User: The target is sporulation protein YqfC from Eubacteriales.

Target sequence: MNIPSMRLYGKTRVQILSHKGLCGFSGEEIQILSAVGIICVCGKNLEITEINDEYISIKGCIDRIAYKD

Starting minibinder: MSLLELLKFVLKGLGWPKASKEFFKEVEEIARFFEGKKIKTIIFEKIGKYDALSVIAKDGEAALLAVTAEGEIRIAKDPESYEKLREILEEEQ

A model of the two together, with the target as the first chain:
Amino acid sequence: MNIPSMRLYGKTRVQILSHKGLCGFSGEEIQILSAVGIICVCGKNLEITEINDEYISIKGCIDRIAYKD
Amino acid sequence: MSLLELLKFVLKGLGWPKASKEFFKEVEEIARFFEGKKIKTIIFEKIGKYDALSVIAKDGEAALLAVTAEGEIRIAKDPESYEKLREILEEEQ
């Protein structure tokens, strides 16, 4: 499995590529499992718009993207 | 995680119209329809006044489940009906 990457479109959309699935979801935080750790997309009014083998697409107000310790 | 578990997880997180027994029965039917199939994509979107779930398999099978805030449900369970329903929902304001 490849190292995850992301495509960030302004502050309102992000695609998380090479994910291993979802492990958390609320309007303020979405947690995506990856080969190198859990990626936390943090913000407000977060929505998942698409899930496929390549990426998970998220829209909303994105404040921070960080790895969970 | 099964398709059903994933769909429930995301739909509850999205807060689509008050999780009704009727709506989630249809989600279960969609999951059963795709049992054993490789999924190409799952789409969660708004089409007009509808919250819409699309599930598309790698073999071309497709389904659309759409719901209004009032609980009106629309369903398509094959590729032709999928496309026609999308057009209908886009025209409804």
């Amino acid at each position: 499995m490849n190292i995850p990457s992301m495509r960030l479109y302004g502050k309102t959309r992000v695609q998380i590529l090479s994910h291993k699935g979802l492990c958390g979801f609320s309007g303020e935080e979405i947690q995506i499992l990856s080969a190198v750790g859990i990626i936390c997309v943090c913000g407000k009014n977060l929505e998942i718009t698409e899930i496929n083998d390549e990426y998970i697409s998220i829209k909303g107000c994105i404040d921070r993207i960080a790895y969970k310790d | 995680m099964s398709l059903l578990e994933l769909l429930k997880f995301v739909l509850k997180g999205l807060g689509w119209p008050k999780a009704s027994k009727e709506f989630f029965k249809e989600v279960e039917e969609i999951a059963r329809f795709f049992e054993g199939k490789k999924i190409k994509t799952i789409i969660f979107e708004k089409i007009g006044k509808y919250d819409a779930l699309s599930v598309i398999a790698k073999d071309g099978e497709a389904a659309l489940l759409a719901v209004t805030a009032e609980g009106e449900i629309r369903i398509a369970k094959d590729p032709e009906s999928y496309e026609k329903l999308r057009e209908i929902l886009e025209e409804e304001q």

Model: Nothing here has been measured in an assay; all structures and effects on binding are a model's predictions.

User: Round 1 makes F9Y/F44Y in the binder. What happens?

Model: The pair is predicted to diminish binding sharply. F9, in the first helix, packs on target L22, G24 and F25, while F44, in the first strand, lies against target I48, T49 and I51. The variant has no reliable pose. Either added hydroxyl may be hard to bury in these largely nonpolar spots.

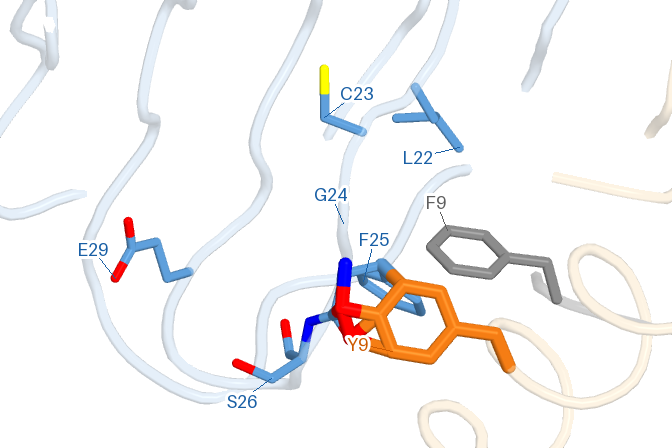
F9Y near target L22, G24 and F25, with the old side chain gray, the new one orange and the target's residues blue. These views use one predicted model apiece and draw its polar contacts as dashes; only those that persist from model to model count as bonds in the text.

User: What about L14N in round 2?

Model: On this baseline, it is predicted to diminish binding greatly. L14, in the first helix, rests on target F25 and E47, and with asparagine the binder cannot be placed confidently. This version of the helix may depend on leucine's nonpolar contact.

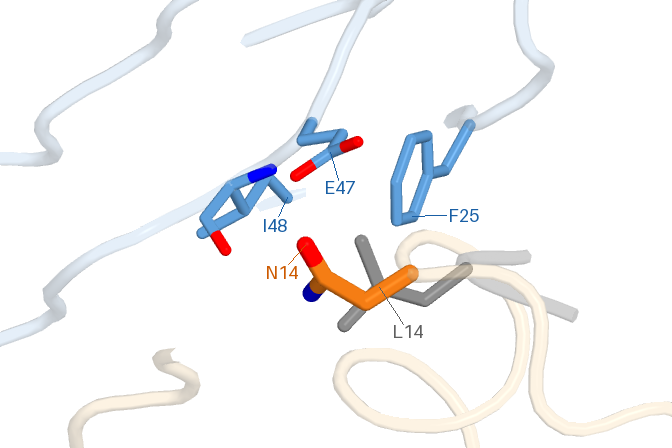
L14N laid onto the earlier design's pose, beside target F25, E47 and I48.

User: How does K58P fare in round 3?

Model: It is predicted to diminish binding. K58 sits in a loop and forms a salt bridge with target D53, whereas proline makes no lasting contact. Losing the charge pair is the likely cost.

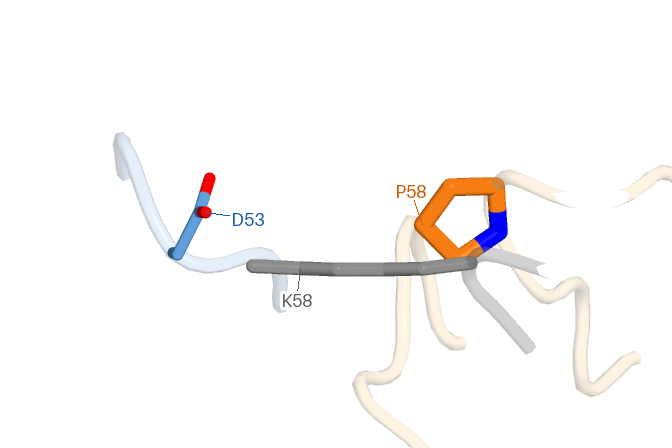
K58P and target D53.

User: Round 4 tries I43F.

Model: Predicted binding diminishes. Both isoleucine and phenylalanine at this strand position pack on target E50, so the contacts don't explain the loss.

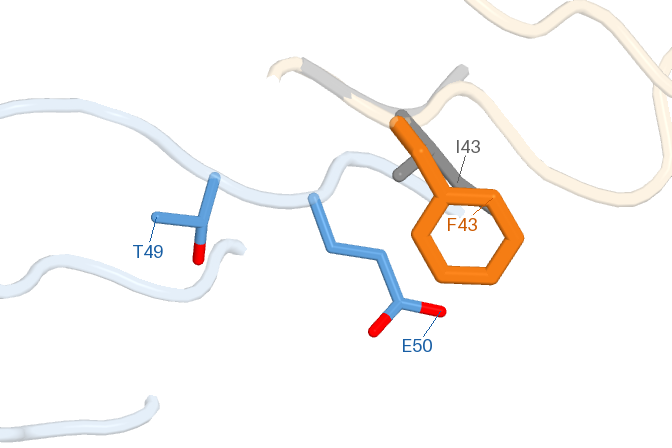
I43F beside target T49 and E50.

User: And K40I/I42Y in round 5?

Model: Together they are predicted to diminish binding severely. Both lie in the first strand, where K40 only grazes target N52 and D53, and I42 makes a backbone hydrogen bond with target I51. No dependable pose emerges, and the two mutations' effects can't be separated.

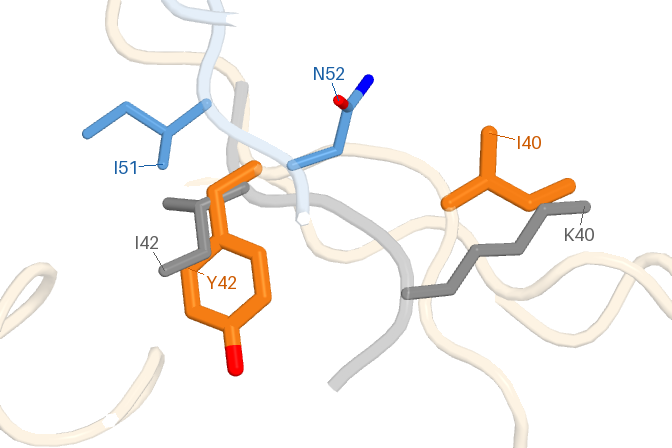
K40I/I42Y near target I51 and N52.

User: Round 6 combines L14W/I42Y.

Model: The model predicts greatly diminished binding. W14 keeps leucine's contact with target E47 but loses the one with target F25. Y42 retains the backbone bond to target I51 and also packs on that residue. The added contact does not rescue the pair, and either large ring might fit poorly.

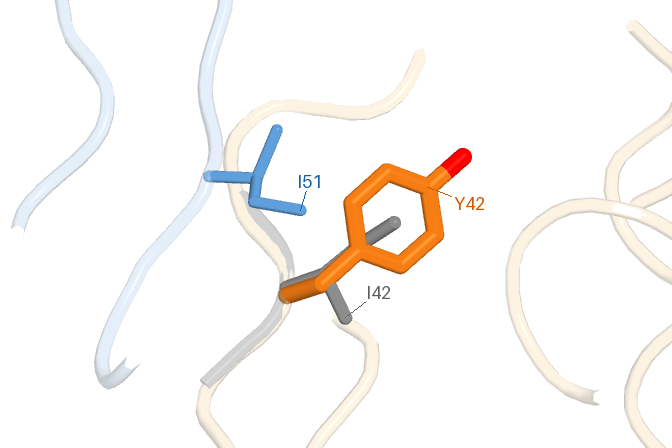
I42Y beside target I51.

User: What does K40Y/F44T do in round 7?

Model: It is predicted to diminish binding steeply, leaving no trustworthy pose. K40 has little contact to lose, but threonine is probably too small to replace F44's ring against target I48, T49 and I51. That makes F44T a suspect, though it isn't tested alone.

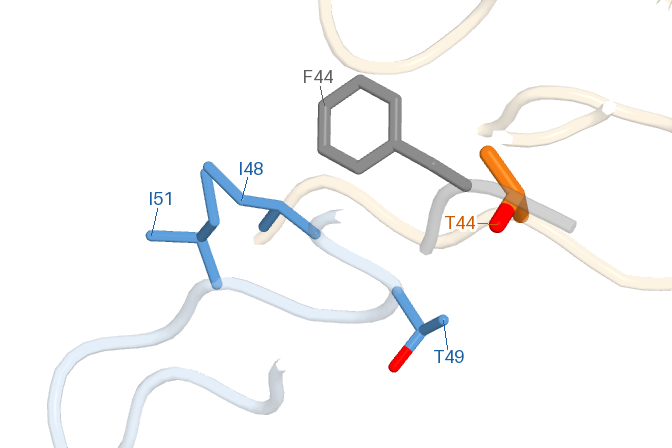
F44T with target I48, T49 and I51.

User: Round 8 is V10A.

Model: Binding is predicted to diminish drastically. From the first helix, V10 packs on target F25 and I48, and the alanine variant has no convincing placement. Removing two methyl groups plausibly leaves a gap between those hydrophobic residues.

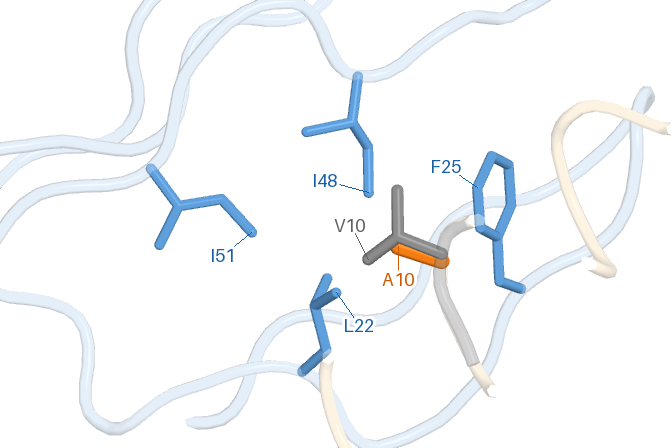
V10A among target L22, F25, I48 and I51.

User: How about T41S/K58D in round 9?

Model: A large drop in binding is predicted. T41, in the strand, hydrogen-bonds to target E50 and the backbone of target I51, while K58 pairs with target D53. The variant's pose is uncertain. Serine keeps a hydroxyl but favors strands less, and aspartate could repel target D53, so both may contribute.

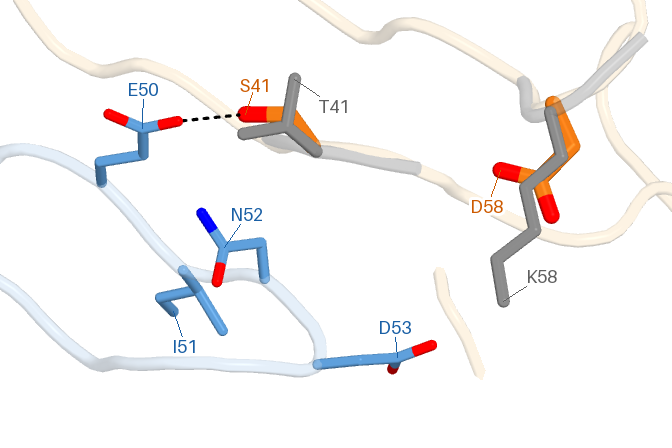
T41S/K58D near target E50, I51, N52 and D53.

User: Round 10 brings L6A/K58Y.

Model: These are predicted to diminish binding heavily. L6, in the first helix, packs on target I51. Alanine has less reach, and tyrosine lacks lysine's charge for target D53. With no reliable pose, the loss can't be apportioned.

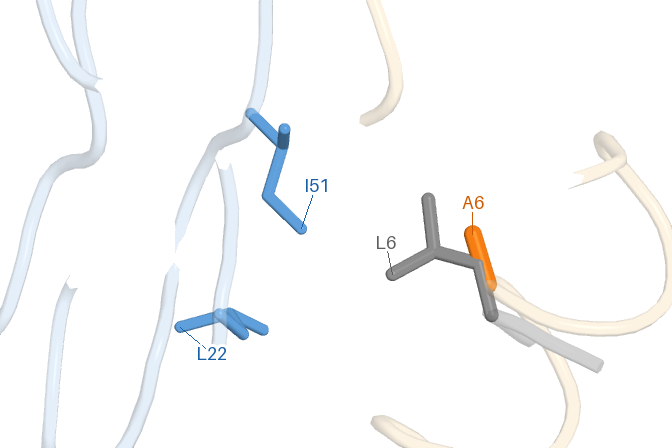
L6A near target L22 and I51.

User: What follows from I42H/F44Q in round 11?

Model: Predicted binding is much diminished, and no clear pose is found. I42 and F44 make backbone hydrogen bonds with target I51 and T49, respectively, pairing strand with strand. Polar replacements could still form those bonds, but may undermine the hydrophobic packing around them.

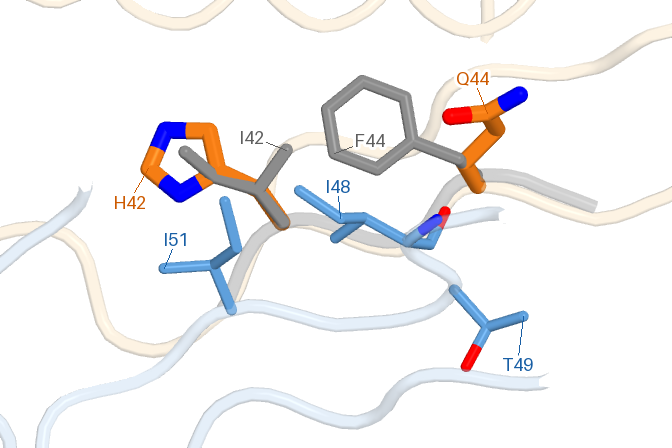
I42H/F44Q laid onto the earlier design's pose, by target I48, T49 and I51.

User: Round 12 tests F44M alone.

Model: It is predicted to diminish binding. M44 keeps the backbone bond to target T49 but loses the ring's packing on target I48, T49 and I51, and the pose shifts. Binder M1 and L6 gain contact with target F25, F9 trades target L22 and G24 for S26, and V10 leaves target I48. This suggests that the ring helps seat the binder in a way a flexible hydrophobic chain cannot.

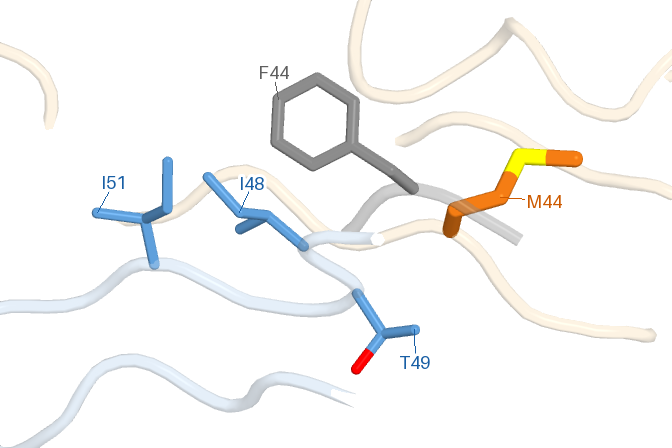
F44M against target I48, T49 and I51.

User: And I42V in round 13?

Model: The prediction is strongly diminished binding. Valine keeps the backbone bond to target I51, so the contacts offer no explanation. The missing methyl group might matter for packing within the binder.

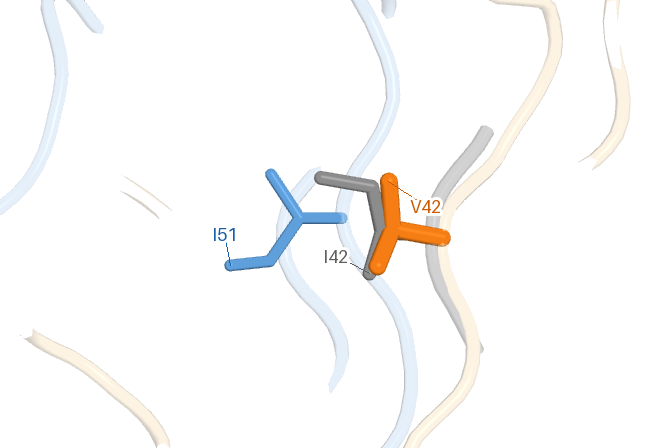
I42V next to target I51.

User: Round 14 pairs K40H/I42V.

Model: This is predicted to diminish binding greatly, with no credible pose. K40 only skims target N52 and D53, while I42 pairs with target I51. Since I42V alone brings a large predicted loss, little can be said about histidine.

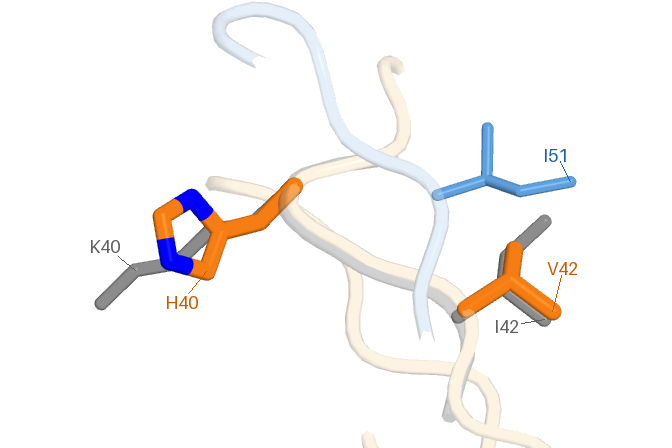
K40H/I42V near target I51.

User: What comes of G13L/I43Y in round 15?

Model: Binding is expected to diminish sharply. G13, in the first helix, just brushes target F25, and I43 packs on target E50. The variant can't be positioned with confidence. Leucine may crowd the space glycine leaves, and tyrosine may share phenylalanine's drawback at position 43, but neither is isolated.

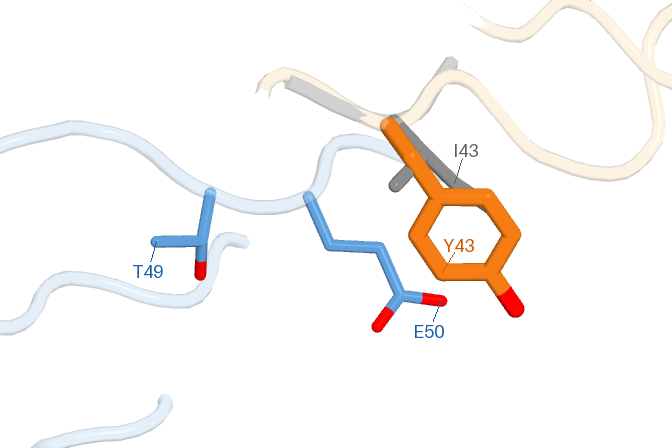
I43Y beside target T49 and E50.

User: Round 16 makes F9L/K40L.

Model: The pair is predicted to boost binding greatly, and it becomes the baseline. L9 keeps the contacts with target L22 and G24 but not F25, and binder L6 gains contact with target L22. L40, like lysine, only grazes target N52 and D53. The smaller residue at position 9 may let the helix settle better, though neither mutation can take sole credit.

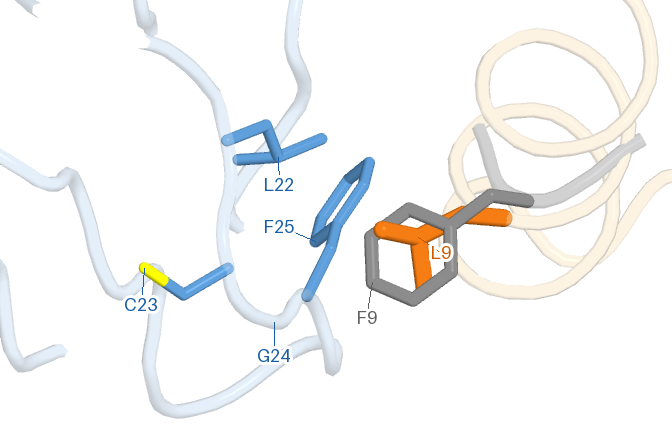
F9L by target L22, G24 and F25.

User: Round 17 applies L14N to that baseline.

Model: Here it is predicted to boost binding, and it is carried forward. N14 still packs on target E47 and adds a hydrogen bond to the backbone of target I48, while positions 14 and 10 both lose contact with target F25. The same mutation brings a large predicted loss in round 2, so context matters. Perhaps F9L/K40L positions the helix so that the amide can reach that backbone.

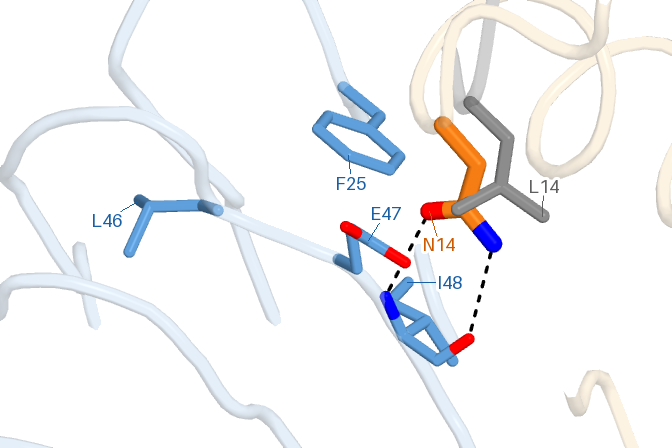
L14N with target F25, L46, E47 and I48.

User: What about L40Y in round 18?

Model: Predicted binding is essentially unchanged, so L40 stays. Leucine now skims only target N52, and tyrosine lightly brushes target N52 and D53. The position seems too peripheral for this swap to matter.

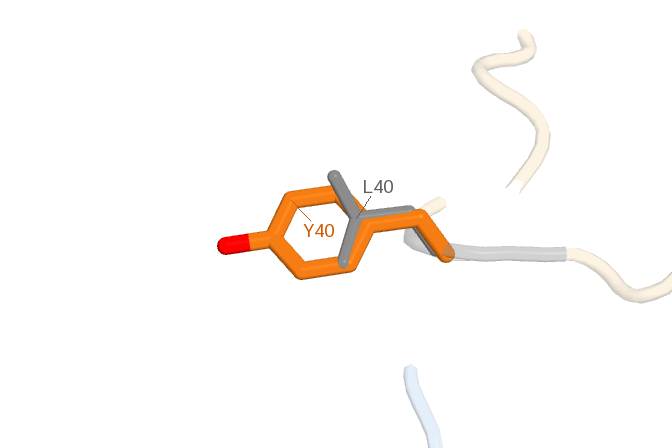
L40Y, with no target residue close enough to be drawn.

User: Which design comes out best, and what does this target want?

Model: The best carries F9L/L14N/K40L. It has a confidently modelled interface and is predicted to bind far better than the start.

Final sequence: MSLLELLKLVLKGNGWPKASKEFFKEVEEIARFFEGKKILTIIFEKIGKYDALSVIAKDGEAALLAVTAEGEIRIAKDPESYEKLREILEEEQ

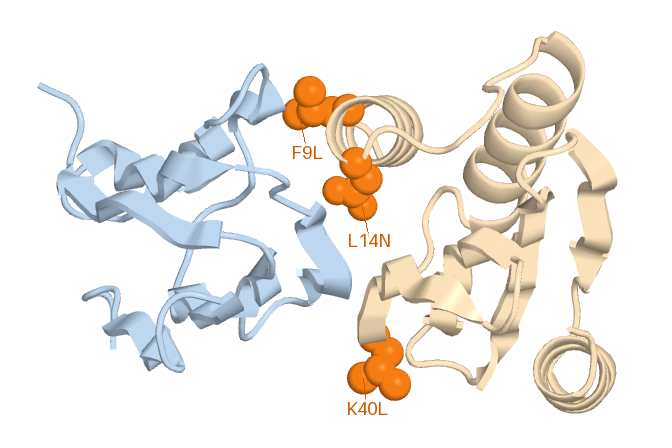
The whole final complex, with the target pale blue, the binder pale orange and the side chains that differ from the start as orange spheres.

The predictions favor a binder strand paired with the target's, next to a helix covering its hydrophobic patch. In the strand, I42 and F44 make backbone bonds to target I51 and T49, and F44's ring packs on target I48 and T49. T41 offers target E50 a hydrogen bond, and branched I43 packs on the same residue. In the loop, positively charged K58 meets target D53.

In the helix, the predictions favor aliphatic side chains: L6 on target L22 and I51, L9 on target L22, G24 and F25, and V10 on target I48. Asparagine suits position 14, bonding to the backbone of target I48, but is favored only once F9L/K40L is present. Position 40 accepts leucine or tyrosine.

The predictions argue against shrinking V10 or I42, putting an aromatic ring at position 43, replacing F44, or giving up the charge on K58.